# Designing an antibody against peptidase B

The target was peptidase B, an aminopeptidase from Enterobacterales; the sequence used may represent a single domain.

Target sequence: MTTETMQITLSHQPADARWGEKALLSTNNDGITIHLTGNGKLGAIQRAARKIDGQGIRQVTLAGEGWGLEQSWAFWQGFRGPKGQRSVEWPQLSADDRQELDRRLKIVDWVRDTINMPAEDLGPEQLRPAPLT

The binder was an antibody Fv, numbered sequentially along each chain rather than by an antibody scheme.

Starting heavy and light chains: VH: EVQLVESGGGLVKPGGSLKLSCAASGFTISNQLMSWVRQTPEKRLELVAHIGFNGDYTYYPDTVKGRFTISRDNAKNTLYLQMSSLKSEDTAMYYCTRSLFIMFTPDYWGQGTTLTVSS VL: DIVMTQSHKFMSTSVGDRVSITCKASQDIEGDLAWYQQRPGQSPKLLIYSASVRHTGVPDRFTGSGSGTDFTFTISSVQAEDLAVYYCQQSEDEAYTFGGGTKLEIK

Structure prediction before any mutation:
Amino acid sequence: MTTETMQITLSHQPADARWGEKALLSTNNDGITIHLTGNGKLGAIQRAARKIDGQGIRQVTLAGEGWGLEQSWAFWQGFRGPKGQRSVEWPQLSADDRQELDRRLKIVDWVRDTINMPAEDLGPEQLRPAPLT
Amino acid sequence: EVQLVESGGGLVKPGGSLKLSCAASGFTISNQLMSWVRQTPEKRLELVAHIGFNGDYTYYPDTVKGRFTISRDNAKNTLYLQMSSLKSEDTAMYYCTRSLFIMFTPDYWGQGTTLTVSS
Amino acid sequence: DIVMTQSHKFMSTSVGDRVSITCKASQDIEGDLAWYQQRPGQSPKLLIYSASVRHTGVPDRFTGSGSGTDFTFTISSVQAEDLAVYYCQQSEDEAYTFGGGTKLEIK
Repeated sequence: MTTETMQITLSHQPADARWGEKALLSTNNDGITIHLTGNGKLGAIQRAARKIDGQGIRQVTLAGEGWGLEQSWAFWQGFRGPKGQRSVEWPQLSADDRQELDRRLKIVDWVRDTINMPAEDLGPEQLRPAPLT
Repeated sequence: EVQLVESGGGLVKPGGSLKLSCAASGFTISNQLMSWVRQTPEKRLELVAHIGFNGDYTYYPDTVKGRFTISRDNAKNTLYLQMSSLKSEDTAMYYCTRSLFIMFTPDYWGQGTTLTVSS
Repeated sequence: DIVMTQSHKFMSTSVGDRVSITCKASQDIEGDLAWYQQRPGQSPKLLIYSASVRHTGVPDRFTGSGSGTDFTFTISSVQAEDLAVYYCQQSEDEAYTFGGGTKLEIK
């Protein structure tokens, strides 16, 4: 049996009052909504993603409107953890934006793989740190 | 109706082990943040352990890390807390809790089961 | 860990009075705060979450307010059954912590 992914949507409308004044998150039968009603919307996405990860949710789909490159990247920054497998079904992005997302994802994986390599596999040229963007 | 019923508490000597159980009914624990929270004799409430949606995600505060293991059996709708290397400061009422979905807020608490660690 | 401080361990009041219980967080927790009632011999019961939202079935005489680090729980007209210990809890993340509790005594 496959585990269904959690649908994550964005909204610029406030959540229903039962979630709290200025609530960051709300849920329904279809998934989780991140409510972007304040300042620093990319930071809010990142904070929302950390809360979602803290529930032990590991498989998500970024669904609906508003998931561009920077929003998708902000979500990943909050959703990624030090250990464990995570799965994100990314939104439809332009070819250029998808290429940039993949580049950012690969740079992070490169740094983690280098740190975890056995010492005998790391010569002088392999110890160069990955560039930050 | 939602019910959480803890069992397995008792008197244990320091260094001993004990396993607590929590039978849940009225909801399915597999898609819930489930937790153990204890109340000391001084009436302080302390988080002991979480288990998340994915059973391989667990959290323990440093006071119990390495000594306690939270687990669940989704087929039996039952939560467990395996405790080892017990200390006198582990003496408490142990509550099974369910949190509000997507929040770190226990909204339902069982009746509790008492652990006493004493020579 | 985020330390939650309830400065009054005991408060004494009378039926019909307005009483407020305070809670202070050691760092900014925005609105991620809950209030619990524990009557004698009972388990804790969630009253307020997200600083100000009443949980289902909680009477409207119970209210919560505050944000950041300073939070207040108010009973607008105390009733005899409100004899209990009241705990605050930060719900900012998975490492959540509780205040030490405030016991409300009814004269």

The target site included a helical stretch from R47 to Q55, the following loop from G56 to R58, a helix and loop from R18 to K22, and strand residues M6, L25, T27 and I32. The heavy chain faced mainly Q55, its neighbours and the strands, while the light chain faced R18, W19, R47 and K51. Binding was never measured: every structure and outcome here was computed.

## 1. Heavy I102L

Relative to the starting design, heavy I102L left the predicted association about the same. In CDR-H3, isoleucine lay against target L25, T27, I32, I52 and Q55. Leucine kept the first four and made a backbone hydrogen bond to Q55, while smaller contacts shifted elsewhere. This largely hydrophobic patch apparently accepted either isomer. The edit was not kept.

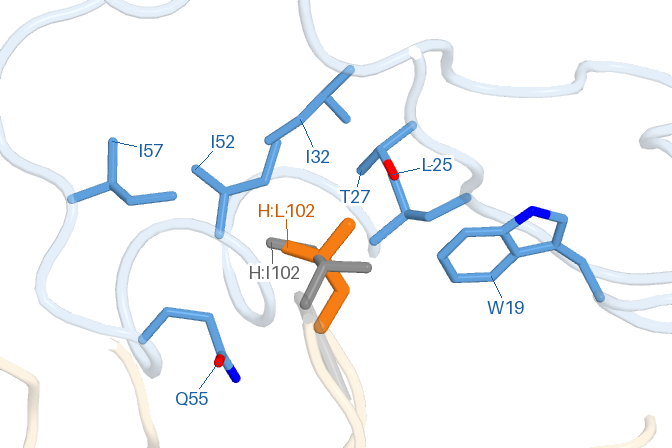
Heavy I102L near target L25, T27, I32, I52 and Q55, with the old side chain gray, the new one orange and target residues blue. Only one of the repeated predictions is pictured each time, with dashes for its possible hydrogen bonds; the text follows the consensus of the predictions, so the two can differ.

## 2. Heavy N54P + light E30Q

Heavy N54P + light E30Q probably improved binding, according to the prediction. In CDR-H2, N54 had shared a backbone hydrogen bond with target G56; proline instead rested against I57, and heavy F53 stopped leaning on Q55 and I57. In CDR-L1, glutamine replaced the salt bridge to target R47 with a packing contact. Proline may have stiffened its loop usefully, but neither edit was tested alone. Both were carried forward.

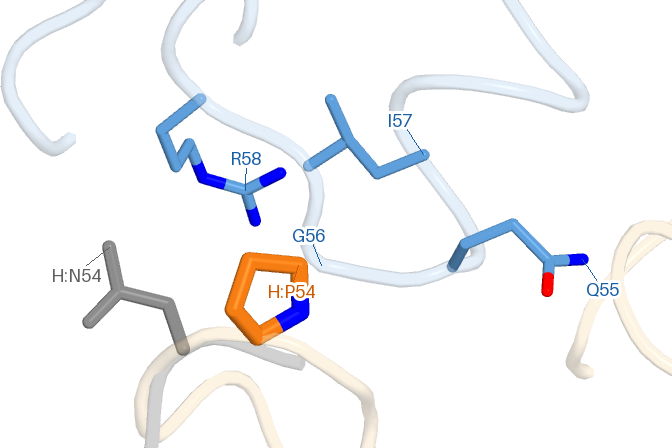
Heavy N54P beside target Q55, G56, I57 and R58.

## 3. Light G31V

With light G31V, predicted binding was enhanced. This CDR-L1 glycine had no steady contact with the target, whereas valine reached K22. Lysine carries its charge at the end of a hydrocarbon chain, which plausibly offered a surface for a small nonpolar group. This candidate became the best design so far.

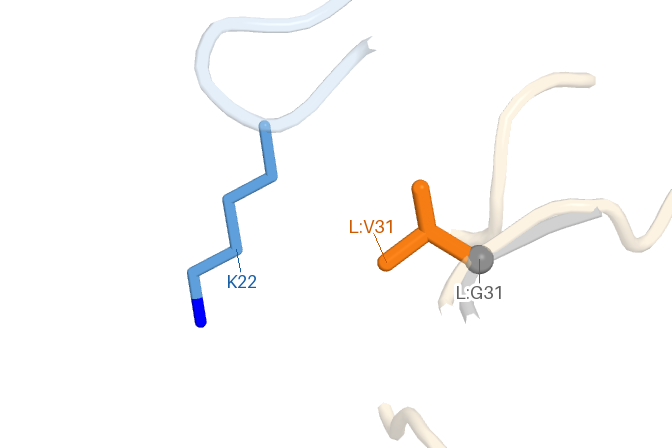
Light G31V beside target K22.

## 4. Heavy Y57V

For heavy Y57V, computed binding held steady against the best design so far. The CDR-H2 tyrosine lay against target G56, and valine touched both G56 and R58. The aromatic ring seemed dispensable here, although the added contact brought no clear benefit. Tyrosine stayed.

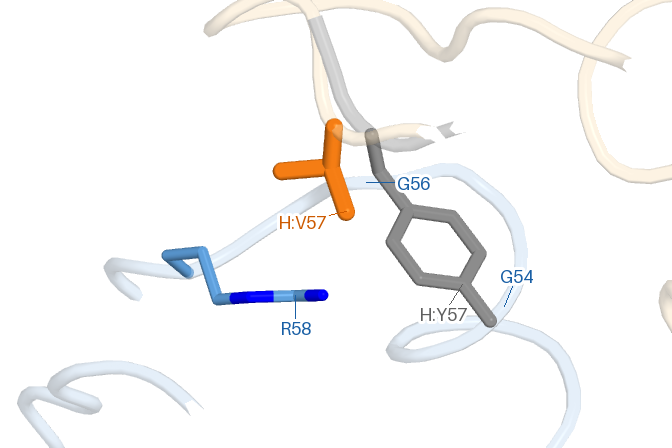
Heavy Y57V near target G54, G56 and R58.

## 5. Light E94Y

Light E94Y made the modelled binder neither more nor less sticky toward the target. The CDR-L3 glutamate had formed a salt bridge with target R50 and touched G54; tyrosine kept only the G54 contact. Heavy I102 also shifted from W19 toward I52. The salt bridge may have been worth little, as is common when water competes for the charges. The edit was dropped.

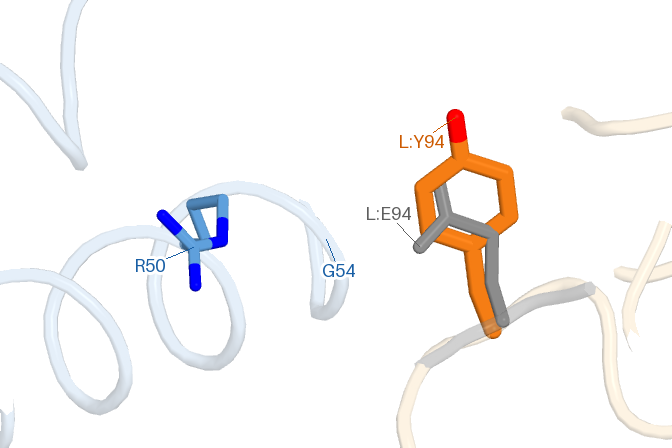
Light E94Y near target R50 and G54.

## 6. Light Y49D

Following light Y49D, the target was predicted to be bound far worse than by the best design so far. This framework tyrosine lay along target R18 and hydrogen-bonded to its backbone. Aspartate made no steady contact, despite having the opposite charge to arginine, and was probably too short to replace the ring and its hydroxyl.

The light chain also lost the S50 hydrogen bond to W19 and the contacts of V31 with K22 and E94 with G54. Heavy F101 gained contacts with I32 and I57, but these evidently did not compensate. Tyrosine was retained.

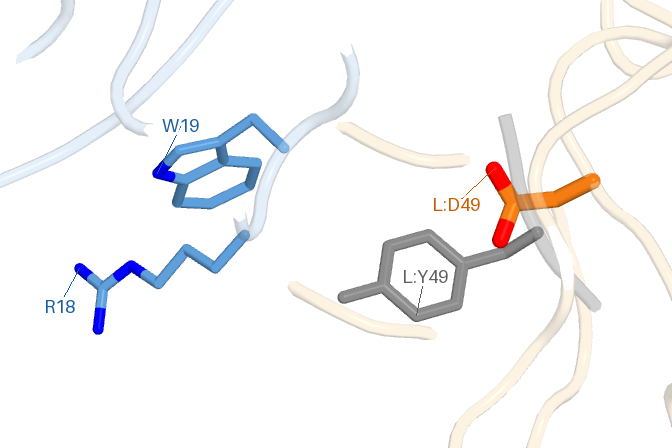
Light Y49D near target R18 and W19.

## 7. Heavy I102F

Relative to the best design so far, heavy I102F greatly weakened the predicted association. Isoleucine now touched target W19, L25, S26, T27 and Q55, with a backbone hydrogen bond to Q55. Phenylalanine reached I32 and I57 but lost W19, L25, S26 and the hydrogen bond. Since leucine had been tolerated, the likely problem was the size and rigid shape of the ring. The edit was discarded.

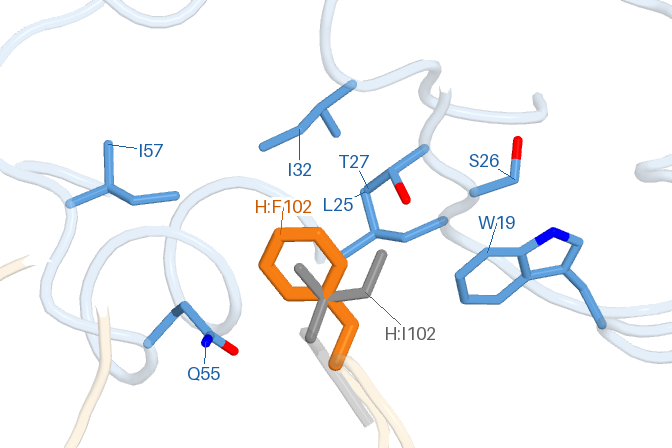
Heavy I102F among target W19, L25, S26, T27, I32, Q55 and I57.

## 8. Light V31S

Light V31S probably impaired binding, going by the prediction. Where valine had rested against target K22, serine only grazed it, and heavy I102 lost its contact with W19. Glycine and serine had now both fallen short of valine, suggesting that this position needed some nonpolar bulk. Valine stayed.

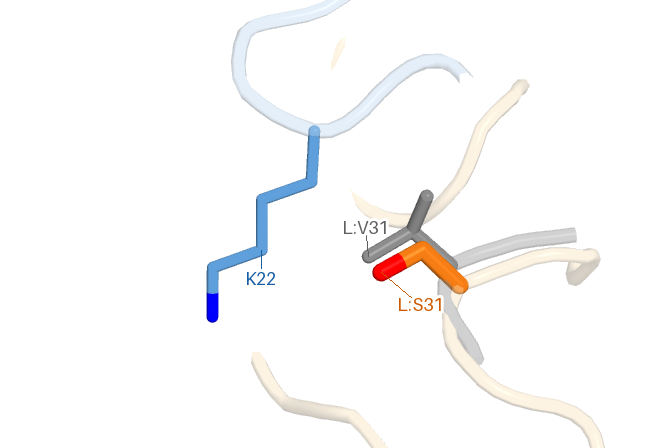
Light V31S beside target K22.

## 9. Heavy L33Q

With heavy L33Q, predicted binding was preserved. The CDR-H1 leucine touched target Q55, and glutamine kept that contact while adding a hydrogen bond. Heavy F53 also gained a backbone hydrogen bond to Q55, while heavy I102 lost W19. Polar groups give up bonds to water when they pair, which may explain the lack of net gain. The edit was not adopted.

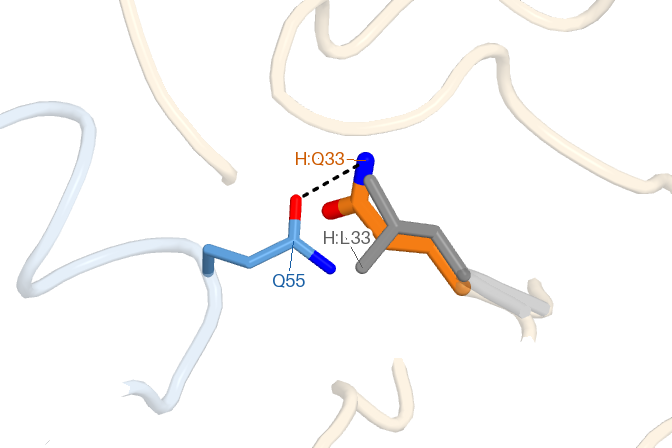
Heavy L33Q beside target Q55.

## 10. Heavy G52S

For heavy G52S, computed binding deteriorated against the best design so far. The CDR-H2 glycine only brushed target Q55, whereas serine pressed against it and hydrogen-bonded to its backbone. These contacts did not explain the decline. One possibility is that the loop needed the small size or backbone freedom of glycine, which was retained.

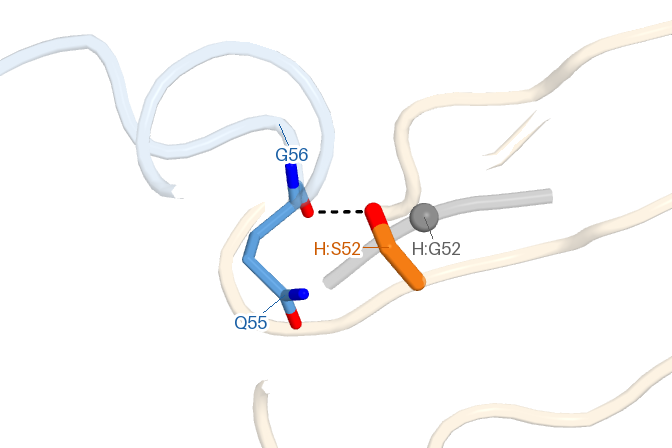
Heavy G52S near target Q55 and G56.

## 11. Heavy I102L

Heavy I102L, now made in the updated design, left the modelled binder about as sticky as before. Leucine kept target L25, Q55 and the backbone hydrogen bond, exchanging W19, S26 and T27 for I32 and I52. Light S50 lost its hydrogen bond to W19. As in candidate 1, either branched aliphatic side chain seemed to fit, and isoleucine stayed.

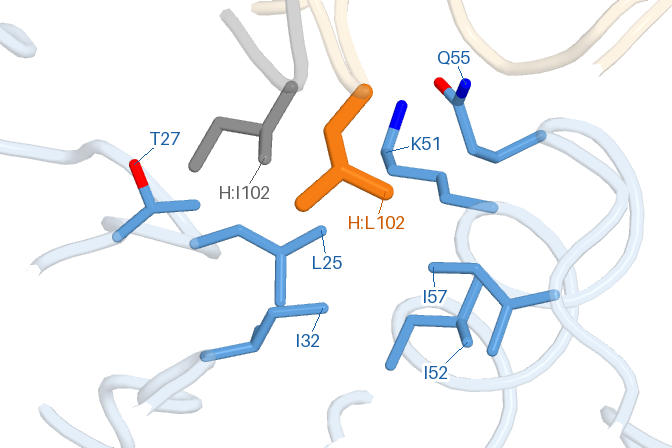
Heavy I102L among target L25, T27, I32, K51, I52, Q55 and I57.

## 12. Heavy P54I + light V31Q

Following heavy P54I + light V31Q, the target was expected to be bound far worse than by the best design so far. Isoleucine gave up the proline's contact with target I57 and only skimmed G56. Glutamine replaced the valine's packing against K22 with faint contacts to K22 and A23. Heavy L33, heavy I102 and light E94 also lost contacts, with Q55, W19 and G54 respectively. Both edited positions seemed to fit more loosely, but their shares of the loss could not be separated. Neither edit was kept.

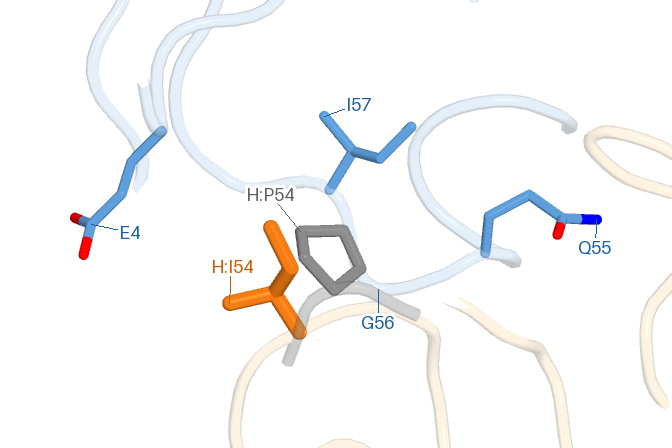
Heavy P54I near target Q55, G56 and I57.

## 13. Heavy F104L

Relative to the best design so far, heavy F104L weakened the predicted association. The CDR-H3 phenylalanine covered target K51, G54 and Q55, while leucine made only glancing contact with G54 and Q55. Heavy L33 lost Q55, although light D32 gained a salt bridge with R47. Glycine leaves a helix backbone exposed, and a broad, flat ring probably covered that surface better. Phenylalanine stayed.

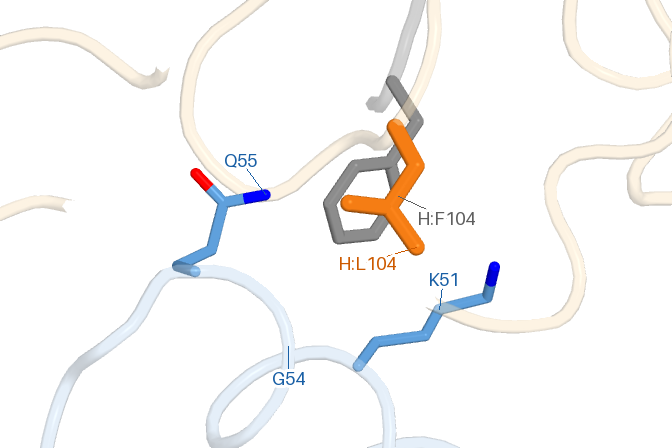
Heavy F104L beside target K51, G54 and Q55.

## 14. Heavy F104D

Heavy F104D probably impaired binding as well, by the same prediction. Aspartate hydrogen-bonded to target Q55 but lost the ring's packing and formed no salt bridge with K51. Heavy I102 gained a contact with I52. With both a nonpolar and a charged replacement faring worse, the coverage provided by the ring seemed to be what mattered. The edit was dropped.

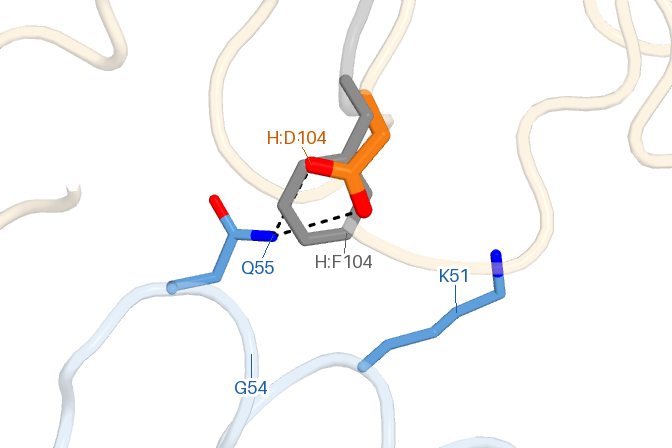
Heavy F104D beside target K51, G54 and Q55.

## 15. Heavy G55D

With heavy G55D, predicted binding was enhanced. The CDR-H2 glycine had hardly reached target G56. Aspartate lay against G56 and R58 and made a backbone-to-backbone hydrogen bond with G56. Heavy H50 gained a hydrogen bond to the G54 backbone and heavy F53 a backbone hydrogen bond to Q55, while heavy I102 traded W19 and T27 for I52.

Aspartate often suits tight turns, so it may have settled CDR-H2 against the target backbone. Its charge could also complement R58, although no salt bridge appeared. This candidate became the best design so far.

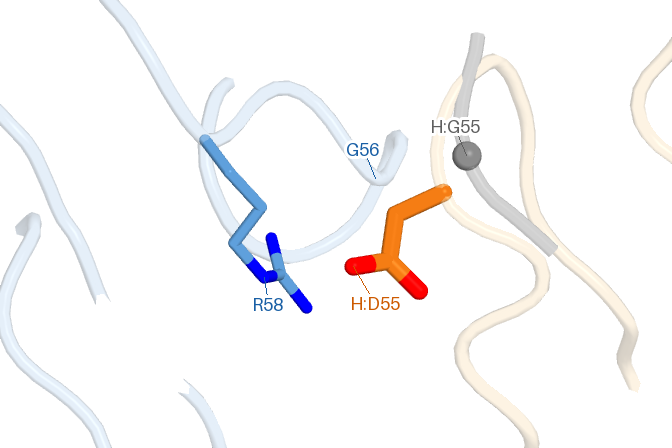
Heavy G55D beside target G56 and R58.

## 16. Light D32Q

For light D32Q, computed binding deteriorated against the best design so far. The CDR-L1 aspartate had formed a salt bridge with target K51. Glutamine still touched the lysine and hydrogen-bonded to it, and light E92 gained a salt bridge with R47. A neutral partner for K51 was apparently a poorer match than a charged one, so aspartate stayed.

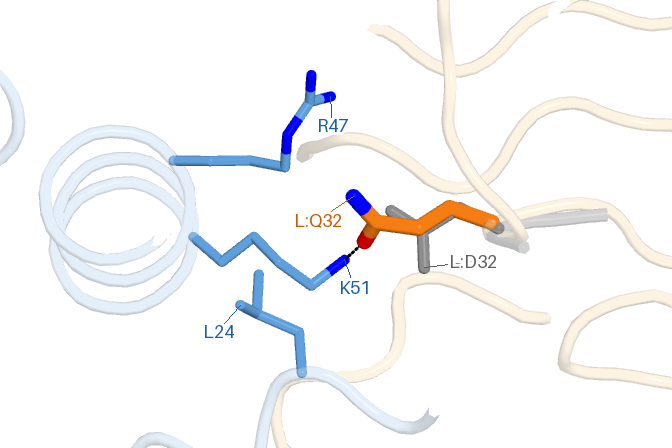
Light D32Q near target L24, R47 and K51.

## 17. Heavy G52A + heavy D55L

Heavy G52A + heavy D55L made the modelled binder far less sticky toward the target. Alanine pressed against target Q55, which glycine had only brushed. Leucine kept the R58 contact but lost G56, including the backbone hydrogen bond. The hydrogen bonds that heavy H50 and F53 had gained in candidate 15 disappeared, as did the contact of heavy F101 with Q55, while heavy I102 regained W19 and T27. CDR-H2 had probably shifted out of position, and either edit could have been responsible. Both were discarded.

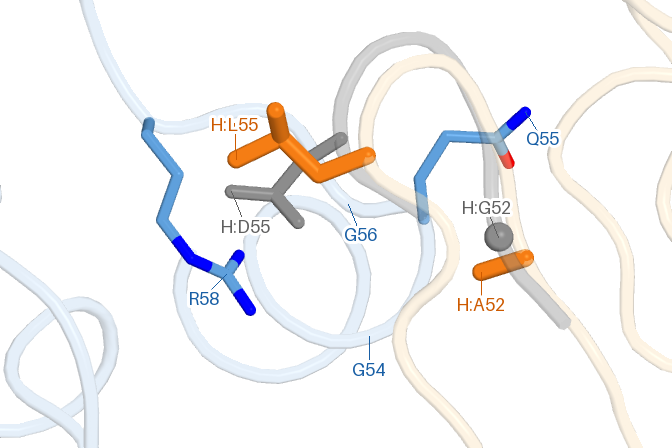
Heavy G52A + heavy D55L near target G54, Q55, G56 and R58.

## What the target wants from a binder

The best design overall was candidate 15, carrying heavy N54P + heavy G55D + light E30Q + light G31V. It was predicted to bind far better than the starting design, and its interface was modelled with confidence.

Final heavy and light chains: VH: EVQLVESGGGLVKPGGSLKLSCAASGFTISNQLMSWVRQTPEKRLELVAHIGFPDDYTYYPDTVKGRFTISRDNAKNTLYLQMSSLKSEDTAMYYCTRSLFIMFTPDYWGQGTTLTVSS VL: DIVMTQSHKFMSTSVGDRVSITCKASQDIQVDLAWYQQRPGQSPKLLIYSASVRHTGVPDRFTGSGSGTDFTFTISSVQAEDLAVYYCQQSEDEAYTFGGGTKLEIK

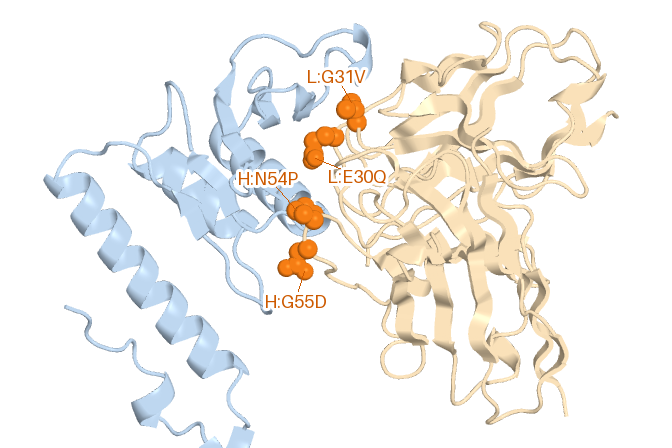
The final complex, with the target pale blue, the binder pale orange and side chains that differ from the start shown as orange spheres.

On the heavy chain, the predictions favored close coverage of target G54, Q55 and G56. That meant a branched aliphatic side chain at heavy 102, reaching L25 and I52, and phenylalanine at heavy 104 over K51, G54 and Q55. In CDR-H2 they favored glycine at heavy 52 and aspartate at heavy 55, with hydrogen bonds to the target backbone. Heavy P54 and light Q30 were supported only as a pair.

On the light chain, they favored tyrosine at 49 against target R18, a compact nonpolar side chain at 31 against K22, and a negative charge at 32 opposite K51. Heavy 33, heavy 57 and light 94 each tolerated the one replacement tried.

The predictions argued against a bulky ring at heavy 102, a smaller side chain at heavy 104, and serine at heavy 52 or light 31. They also disfavored neutralizing light D32, or putting aspartate in place of light Y49 or heavy F104: a nearby positive charge on the target did not make up for lost packing.